The binder covers a patch of a HutD family protein from Kineosporia where the start of the target's chain lies beside strands and loops from near its far end. The strands offer mostly hydrophobic side chains, and the loops around them carry several charges.

Target sequence: MRLLDPATVTPVPWRNRAGLTRELWNEGPVRISLADLTADAPFSELPGIDRLFVLLSGSITLDGQALEPGGQMRFGGERPVTAVVHRPGRALNLMIHRGHGSGDITISEKAPAEADFVVVLGENRFAGIRLTPANR

The starting design is an 80-residue helical minibinder that meets this surface mainly with its second and third helices.

Starting design: SRAELERRLAALLEEILRNGKPVEREAARQVKAEFEKYLASGGKASKIFIRLLRLMYYVNKSQGLPEAELVKAFLEAVMQ

Co-folded model of the target and the binder:
């Protein structure tokens, strides 16, 4: 179990200044980040990476799919995806090298007792991330 | 007193490390590491220690642990 606190991570502005990213984890085949989305922008292409995007706040459209808080979208990292930001918001990103398993994200008011990662988003808001290994 | 809160927090950390749920144990483990530095410094709370105490409070409160109020009281005492 890893307990992640975004408040201890310095945000890095995007090159186009349409958002900020906090890299919460980048070890082995797994990357976890928290993004602040403020303006329309394309996502970076990440060939060979499977992505799970979870909207935590705001309102956006990803390639024509509208997302509200709690909404999720899975896509291959090589897919050219553009965000349209209707209201600025935050999103949690899980990126896993293809062939190295998969992951699931659950948002809750109660910290999950067990998970591979728990992200503390606030006093009553947590993200639980569960990994499923390849060949399992 | 600060000394009583320190003793009670130490006891709570050891109890959680023995019997806590995985998320509670992980928060307690991180706090314990910084708590030891705090004690060695004569009671100087670092920014990291303060952040970890807040993290532990959020976790424990969300699990319904009444001992979360001890963590909150200690946090308030070290923040002045």
């Amino acid at each position: 179990m890893r307990l992640l606190d975004p408040a201890t991570v310095t945000p890095v502005p995007w090159r186009n200044r349409a958002g900020l990213t906090r890299e919460l984890w980048n070890e082995g085949p797994v990357r976890i980040s928290l993004a602040d989305l403020t303006a329309d922008a394309p996502f970076s292409e990440l060939p060979g990476i499977d992505r799970l995007f979870v909207l935590l706040s705001g309102s956006i459209t990803l390639d024509g799919q509208a997302l509200e808080p709690g909404g999720q979208m899975r896509f291959g990292g090589e897919r050219p995806v553009t965000a349209v930001v209707h209201r600025p918001g935050r999103a949690l990103n899980l990126m896993i090298h293809r062939g190295h398993g998969s992951g699931d994200i659950t948002i809750s008011e109660k910290a999950p007792a067990e998970a591979d990662f728990v992200v503390v988003l606030g006093e009553n808001r947590f993200a639980g991330i569960r990994l499923t290994p390849a060949n399992r | 007193s600060r000394a009583e809160l320190e003793r009670r927090l130490a006891a709570l950390l050891e109890e959680i490390l023995r019997n806590g749920k995985p998320v509670e144990r992980e928060a307690a483990r991180q706090v314990k590491a910084e708590f030891e530095k705090y004690l060695a410094s004569g009671g100087k709370a670092s920014k990291i220690f303060i952040r970890l105490l807040r993290l532990m409070y959020y976790v424990n409160k969300s699990q319904g642990l009444p001992e979360a109020e001890l963590v909150k009281a200690f946090l308030e005492a070290v923040m002045q």

All structures and outcomes here are computed predictions, with no experimental check. Each round makes one change to the incumbent, the best design so far, and is judged against it.

## Round 1: Y58E

Y58E is expected to hurt badly. In the incumbent, Tyr58 on the binder's third helix lies across the target's Val120, Gly122 and Glu123. With glutamate, no reliable binding pose emerges. A glycine leaves room for a flat ring to settle against the strand, so losing the ring is the likely problem. Tyrosine stays.

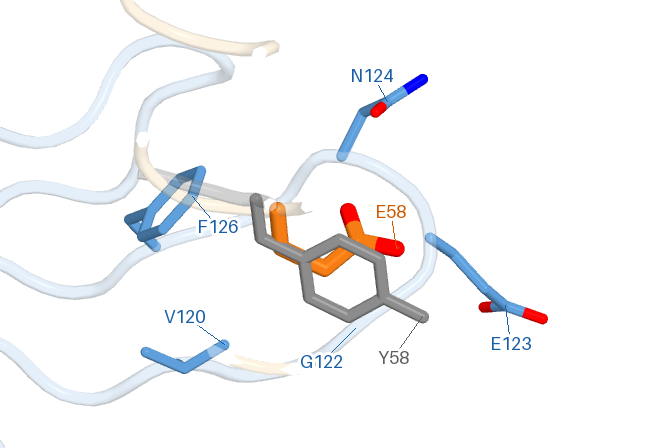
Y58E near the target's Val120, Gly122, Glu123 and Phe126, with the old side chain in gray, the new one in orange and target residues in blue. Throughout, dashed lines are the polar contacts of just the one model drawn; the description keeps to bonds found in a majority of the models.

## Round 2: P22A

With P22A, predicted affinity falls. Pro22, on the binder's second helix, rests against the target's Glu114, whereas alanine only grazes Met1. The neighboring Lys21 and Val23 also lose their packing on the target's Ala113, and Val23 loses its backbone hydrogen bond to that residue. Proline's rigidity probably holds this stretch in register with the target's loop, and it is retained.

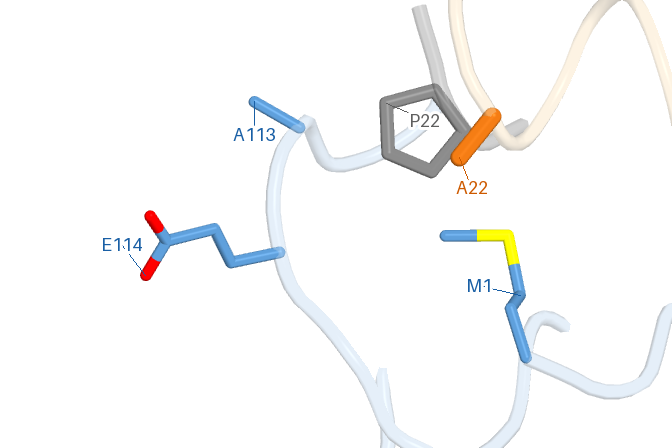
P22A with the target's Met1, Ala113 and Glu114.

## Round 3: I16S

I16S ranks about level with the incumbent. Neither side chain at this position in the binder's first helix makes lasting contact with the target. Elsewhere, the binder's Arg51 trades its salt bridge with the target's Asp5 for a hydrogen bond to the backbone of Ala7, with no clear net effect. The change is not adopted.

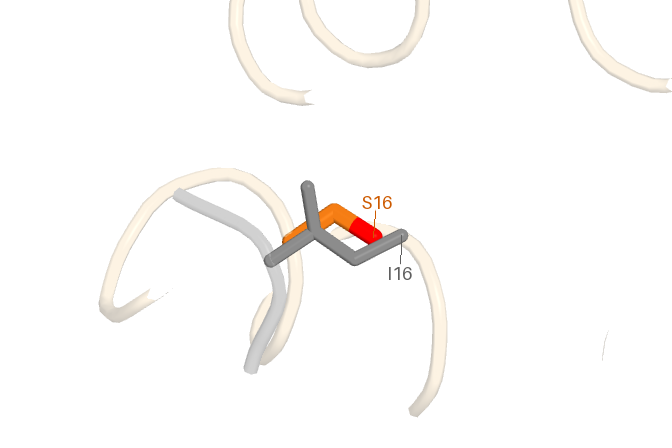
I16S, with no target residue near enough to draw.

## Round 4: E26K

E26K is expected to reduce affinity sharply. Glu26, on the binder's second helix, sits against the target's Met1, and the lysine variant cannot be placed on the target with confidence. Reversing the charge may be unfavorable so close to the target's positive amino terminus and Arg2, though the incumbent shows no salt bridge here. Glutamate remains.

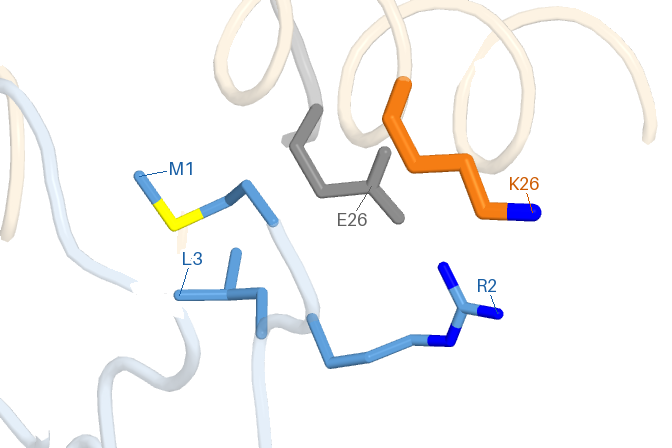
E26K, overlaid on the incumbent's pose, beside the target's Met1, Arg2 and Leu3.

## Round 5: V23T

Predicted affinity drops steeply with V23T. The binder's Val23 nestles among the target's Met1, Ala111, Pro112, Ala113 and Val118, while its backbone hydrogen-bonds to that of Ala113. Threonine has almost the same shape, yet leaves the pose uncertain. It replaces a methyl with a hydroxyl, which probably sheds water in this nonpolar pocket without finding a partner. Valine is kept.

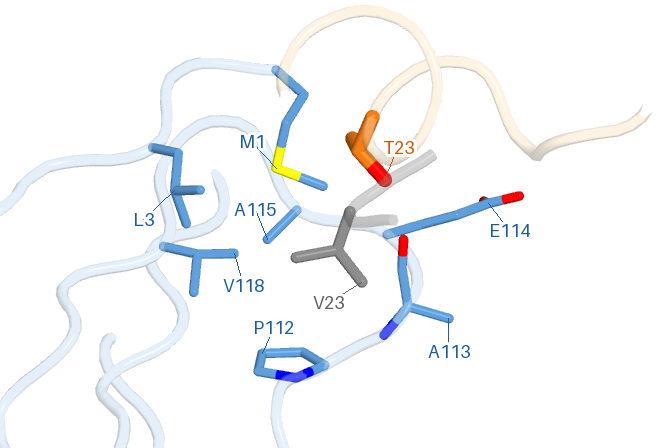
V23T, overlaid on the incumbent's pose, among target residues including Met1, Pro112, Ala113 and Val118.

## Round 6: S62P

S62P ranks far worse. Ser62, late in the binder's third helix, fits against the target's Lys110 and Phe126 and hydrogen-bonds to the backbone of Ala111. The proline variant has no dependable pose. Proline lacks serine's hydroxyl and tends to distort a helix, and either could upset this close fit. The incumbent stands.

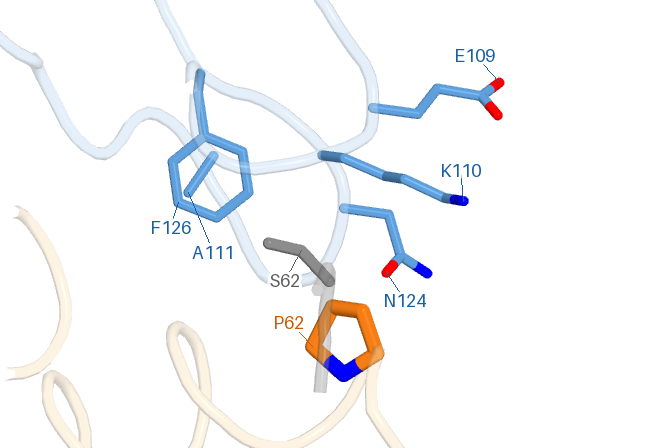
S62P near the target's Lys110, Ala111 and Phe126.

## Round 7: Y58R

Y58R is expected to hurt a great deal. The binder's tyrosine packing over the target's Val120, Gly122 and Glu123 again gives way to an uncertain pose. Arginine could in principle pair with Glu123, but both charges have now fared poorly here, which points to a need for the ring itself. The change is discarded.

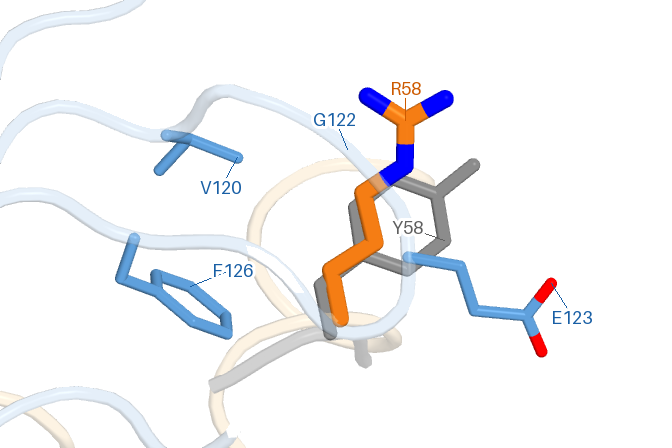
Y58R with the target's Val120, Gly122, Glu123 and Phe126.

## Round 8: Q30Y

Q30Y sends predicted affinity far down. Gln30, on the binder's second helix, only brushes the target's Leu3, and with tyrosine no convincing pose is found. So light a contact does little to explain the loss, although a broad, rigid ring may simply not fit between the two proteins here. Glutamine stays.

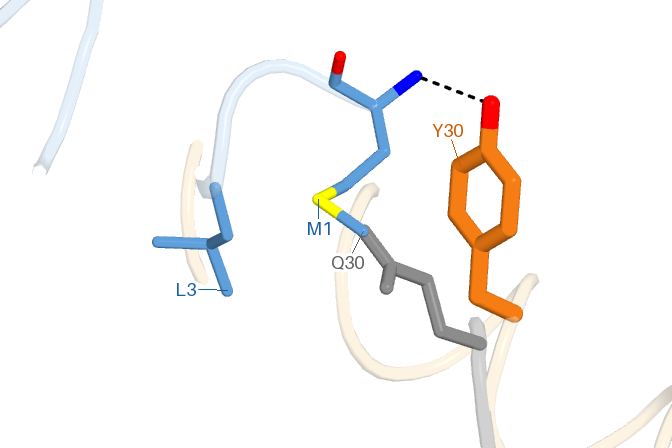
Q30Y beside the target's Met1 and Leu3.

## Round 9: Q30R

Q30R leaves predicted affinity about where it was. Arginine turns glutamine's light touch into a hydrogen bond to the backbone of the target's Leu3, while the binder's Glu26 loses its packing on Met1. The gain and loss may cancel. The position seems to tolerate a flexible polar side chain much better than a ring, but the incumbent is unchanged.

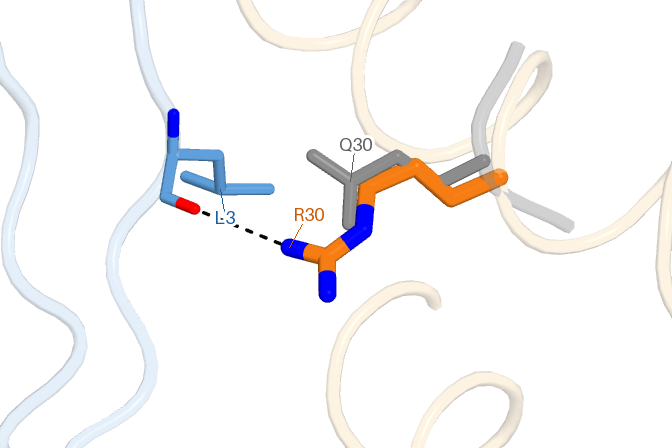
Q30R next to the target's Leu3.

## Round 10: L52A

L52A is expected to help. Neither leucine nor alanine at this spot in the binder's third helix has a steady contact with the target, but the adjacent Arg51 now packs against the target's Thr8. Removing bulk may let the helix settle a little differently, though the contacts do not establish the cause. This design becomes the incumbent.

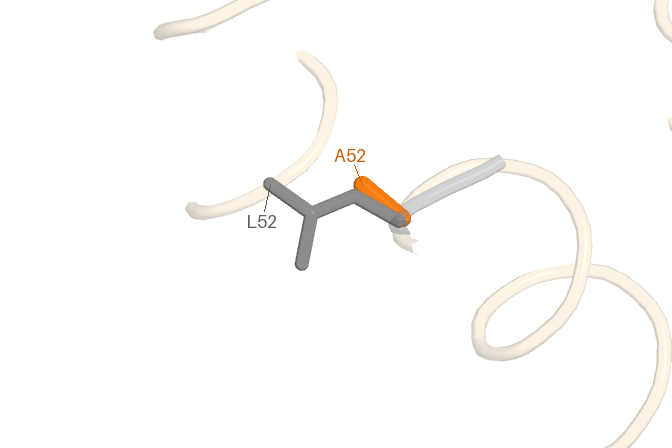
L52A, with no target residue close enough to show.

## Round 11: Y58N

Y58N ranks far below the new incumbent. Where the binder's tyrosine covers the target's Val120, Gly122 and Glu123, asparagine merely skims Glu123 and Phe126. The binder's Val23 also slips off the target's Ala113, and Arg51 loses both its salt bridge to Asp5 and its packing on Thr8. A neutral replacement thus does poorly too, suggesting that the ring steadies the whole interface. Tyr58 is retained.

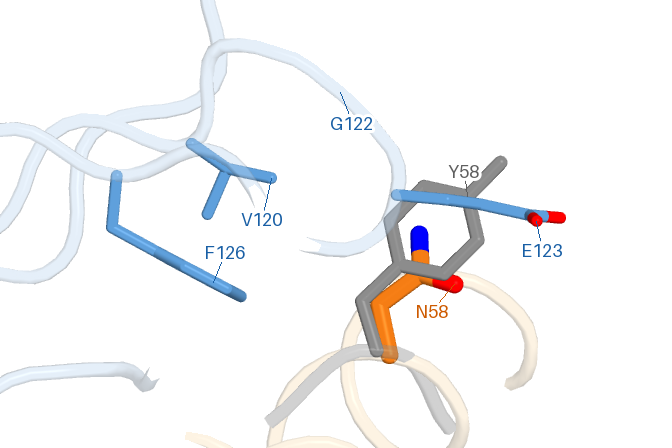
Y58N with the target's Val120, Gly122, Glu123 and Phe126.

## Round 12: L55V

Predicted affinity rises with L55V. Valine, on the binder's third helix, touches the same target residues as leucine: Leu3, Asp5 and Val120. Meanwhile the binder's Lys21, Pro22 and Val23 lose packing on the target's Ala113, Glu114 and Pro112, respectively. The contacts alone do not account for the gain, but a shorter hydrophobic side chain may seat the helix more comfortably on the strands. L55V joins L52A in the incumbent.

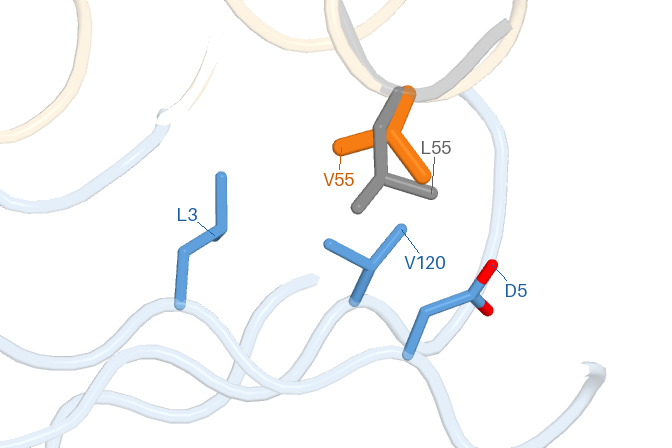
L55V against the target's Leu3, Asp5 and Val120.

## Round 13: Q63W

Q63W is expected to enhance affinity. Gln63, at the end of the binder's third helix, hydrogen-bonds to the backbone of the target's Ala111. Tryptophan, whose ring NH can also donate a hydrogen bond, preserves that link and adds packing on Lys110 and Ala113. The binder's Lys21 and Pro22 regain their contacts with the same loop, and Pro22 now reaches Ala113 as well. Covering more surface while still satisfying the backbone probably explains the gain, and the change is carried forward.

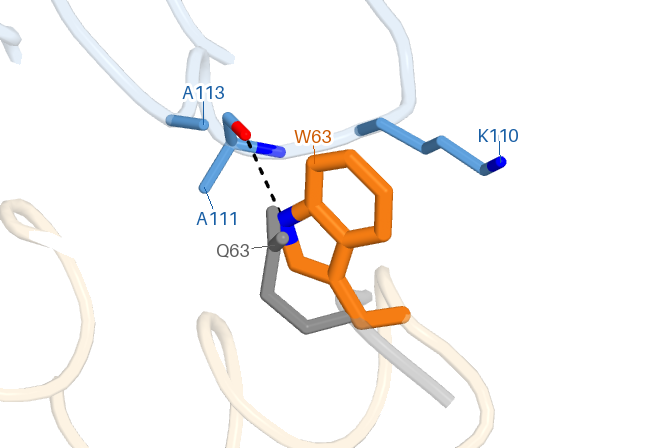
Q63W with the target's Lys110, Ala111 and Ala113.

## Round 14: S62Y

With S62Y, the design ranks much worse. Tyrosine still touches the target's Lys110 but gives up serine's packing on Phe126 and its hydrogen bond to Ala111. The binder's Pro22, Arg51 and Val55 also lose contact with the target's Ala113, Thr8 and Leu3, respectively, as though the ring wedges the proteins apart. Together with the proline result, this suggests a tight site suited to a small hydrogen-bond donor. Serine stays.

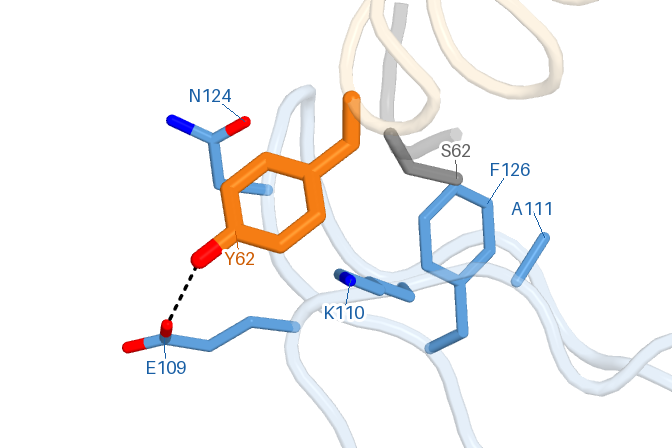
S62Y near the target's Lys110, Ala111 and Phe126.

## Round 15: R51H

R51H makes little difference to predicted affinity. Histidine, on the binder's third helix, keeps arginine's packing on the target's Ala7 and Thr8 but loses the salt bridge to Asp5. The binder's Arg54 takes over that pairing, which may compensate, while Tyr58 loses its contact with the target's Val120. The incumbent keeps Arg51.

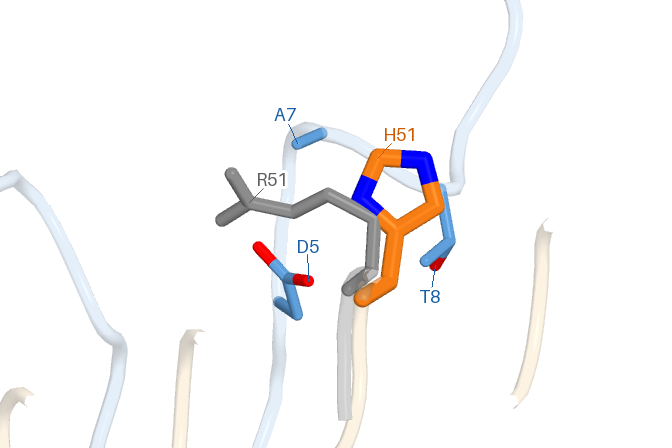
R51H with the target's Asp5, Ala7 and Thr8.

## Round 16: Y57H

Y57H ranks about the same as the incumbent. The binder's Tyr57 only just reaches the target's Glu123, and histidine makes no persistent contact. Unlike its neighbor Tyr58, this ring appears to add little to the interface. The change is not kept.

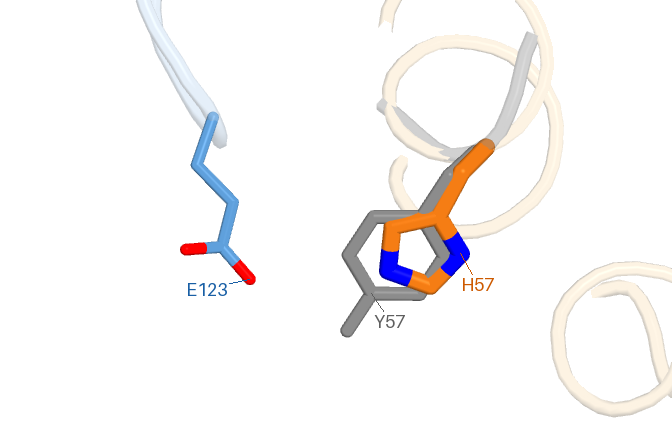
Y57H beside the target's Glu123.

## What this target wants

The best design is the one from round 13, carrying L52A/L55V/Q63W. It ranks far better than the starting design, and its interface is predicted with confidence.

Final design: SRAELERRLAALLEEILRNGKPVEREAARQVKAEFEKYLASGGKASKIFIRALRVMYYVNKSWGLPEAELVKAFLEAVMQ

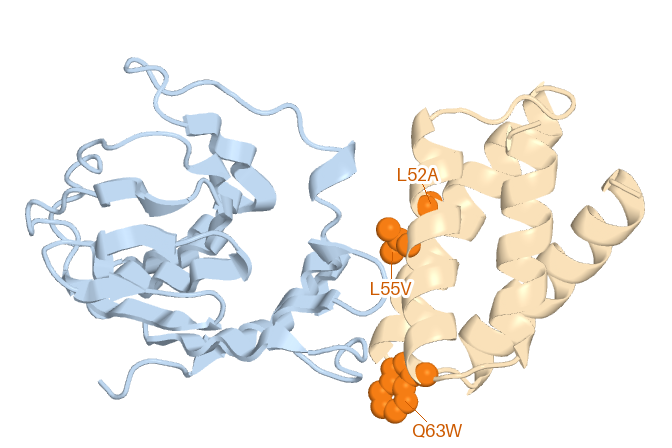
The final complex, with the target in pale blue, the binder in pale orange and the side chains changed by L52A/L55V/Q63W as orange spheres.

The predictions favor a hydrophobic center built on the binder's Val23, in the pocket by the target's Met1 and Val118, and Tyr58, lying over Val120, Gly122, Glu123 and Phe126. In the binder's third helix they also prefer less bulk, with valine at 55 against the target's Leu3 and Val120, and alanine at 52 away from direct contact.

Along the target's loop from Lys110 to Glu114, the predictions favor close packing combined with hydrogen bonds to the backbone. The binder supplies these with a rigid Pro22, the backbone of Val23, a small Ser62 and a broad Trp63.

At the edges, the modelled binder pairs Arg51 with the target's Asp5 and Lys61 with Glu123, although the first pairing appears replaceable and the second is untested. Binder position 26 favors glutamate over lysine, and position 30 accepts a flexible polar side chain that can reach the backbone of the target's Leu3.

The changes to avoid in the binder, on these predictions, are losing the ring at 58 or the proline at 22, adding a hydroxyl at 23, reversing the charge at 26, placing tyrosine at 30 or 62, and putting proline at 62.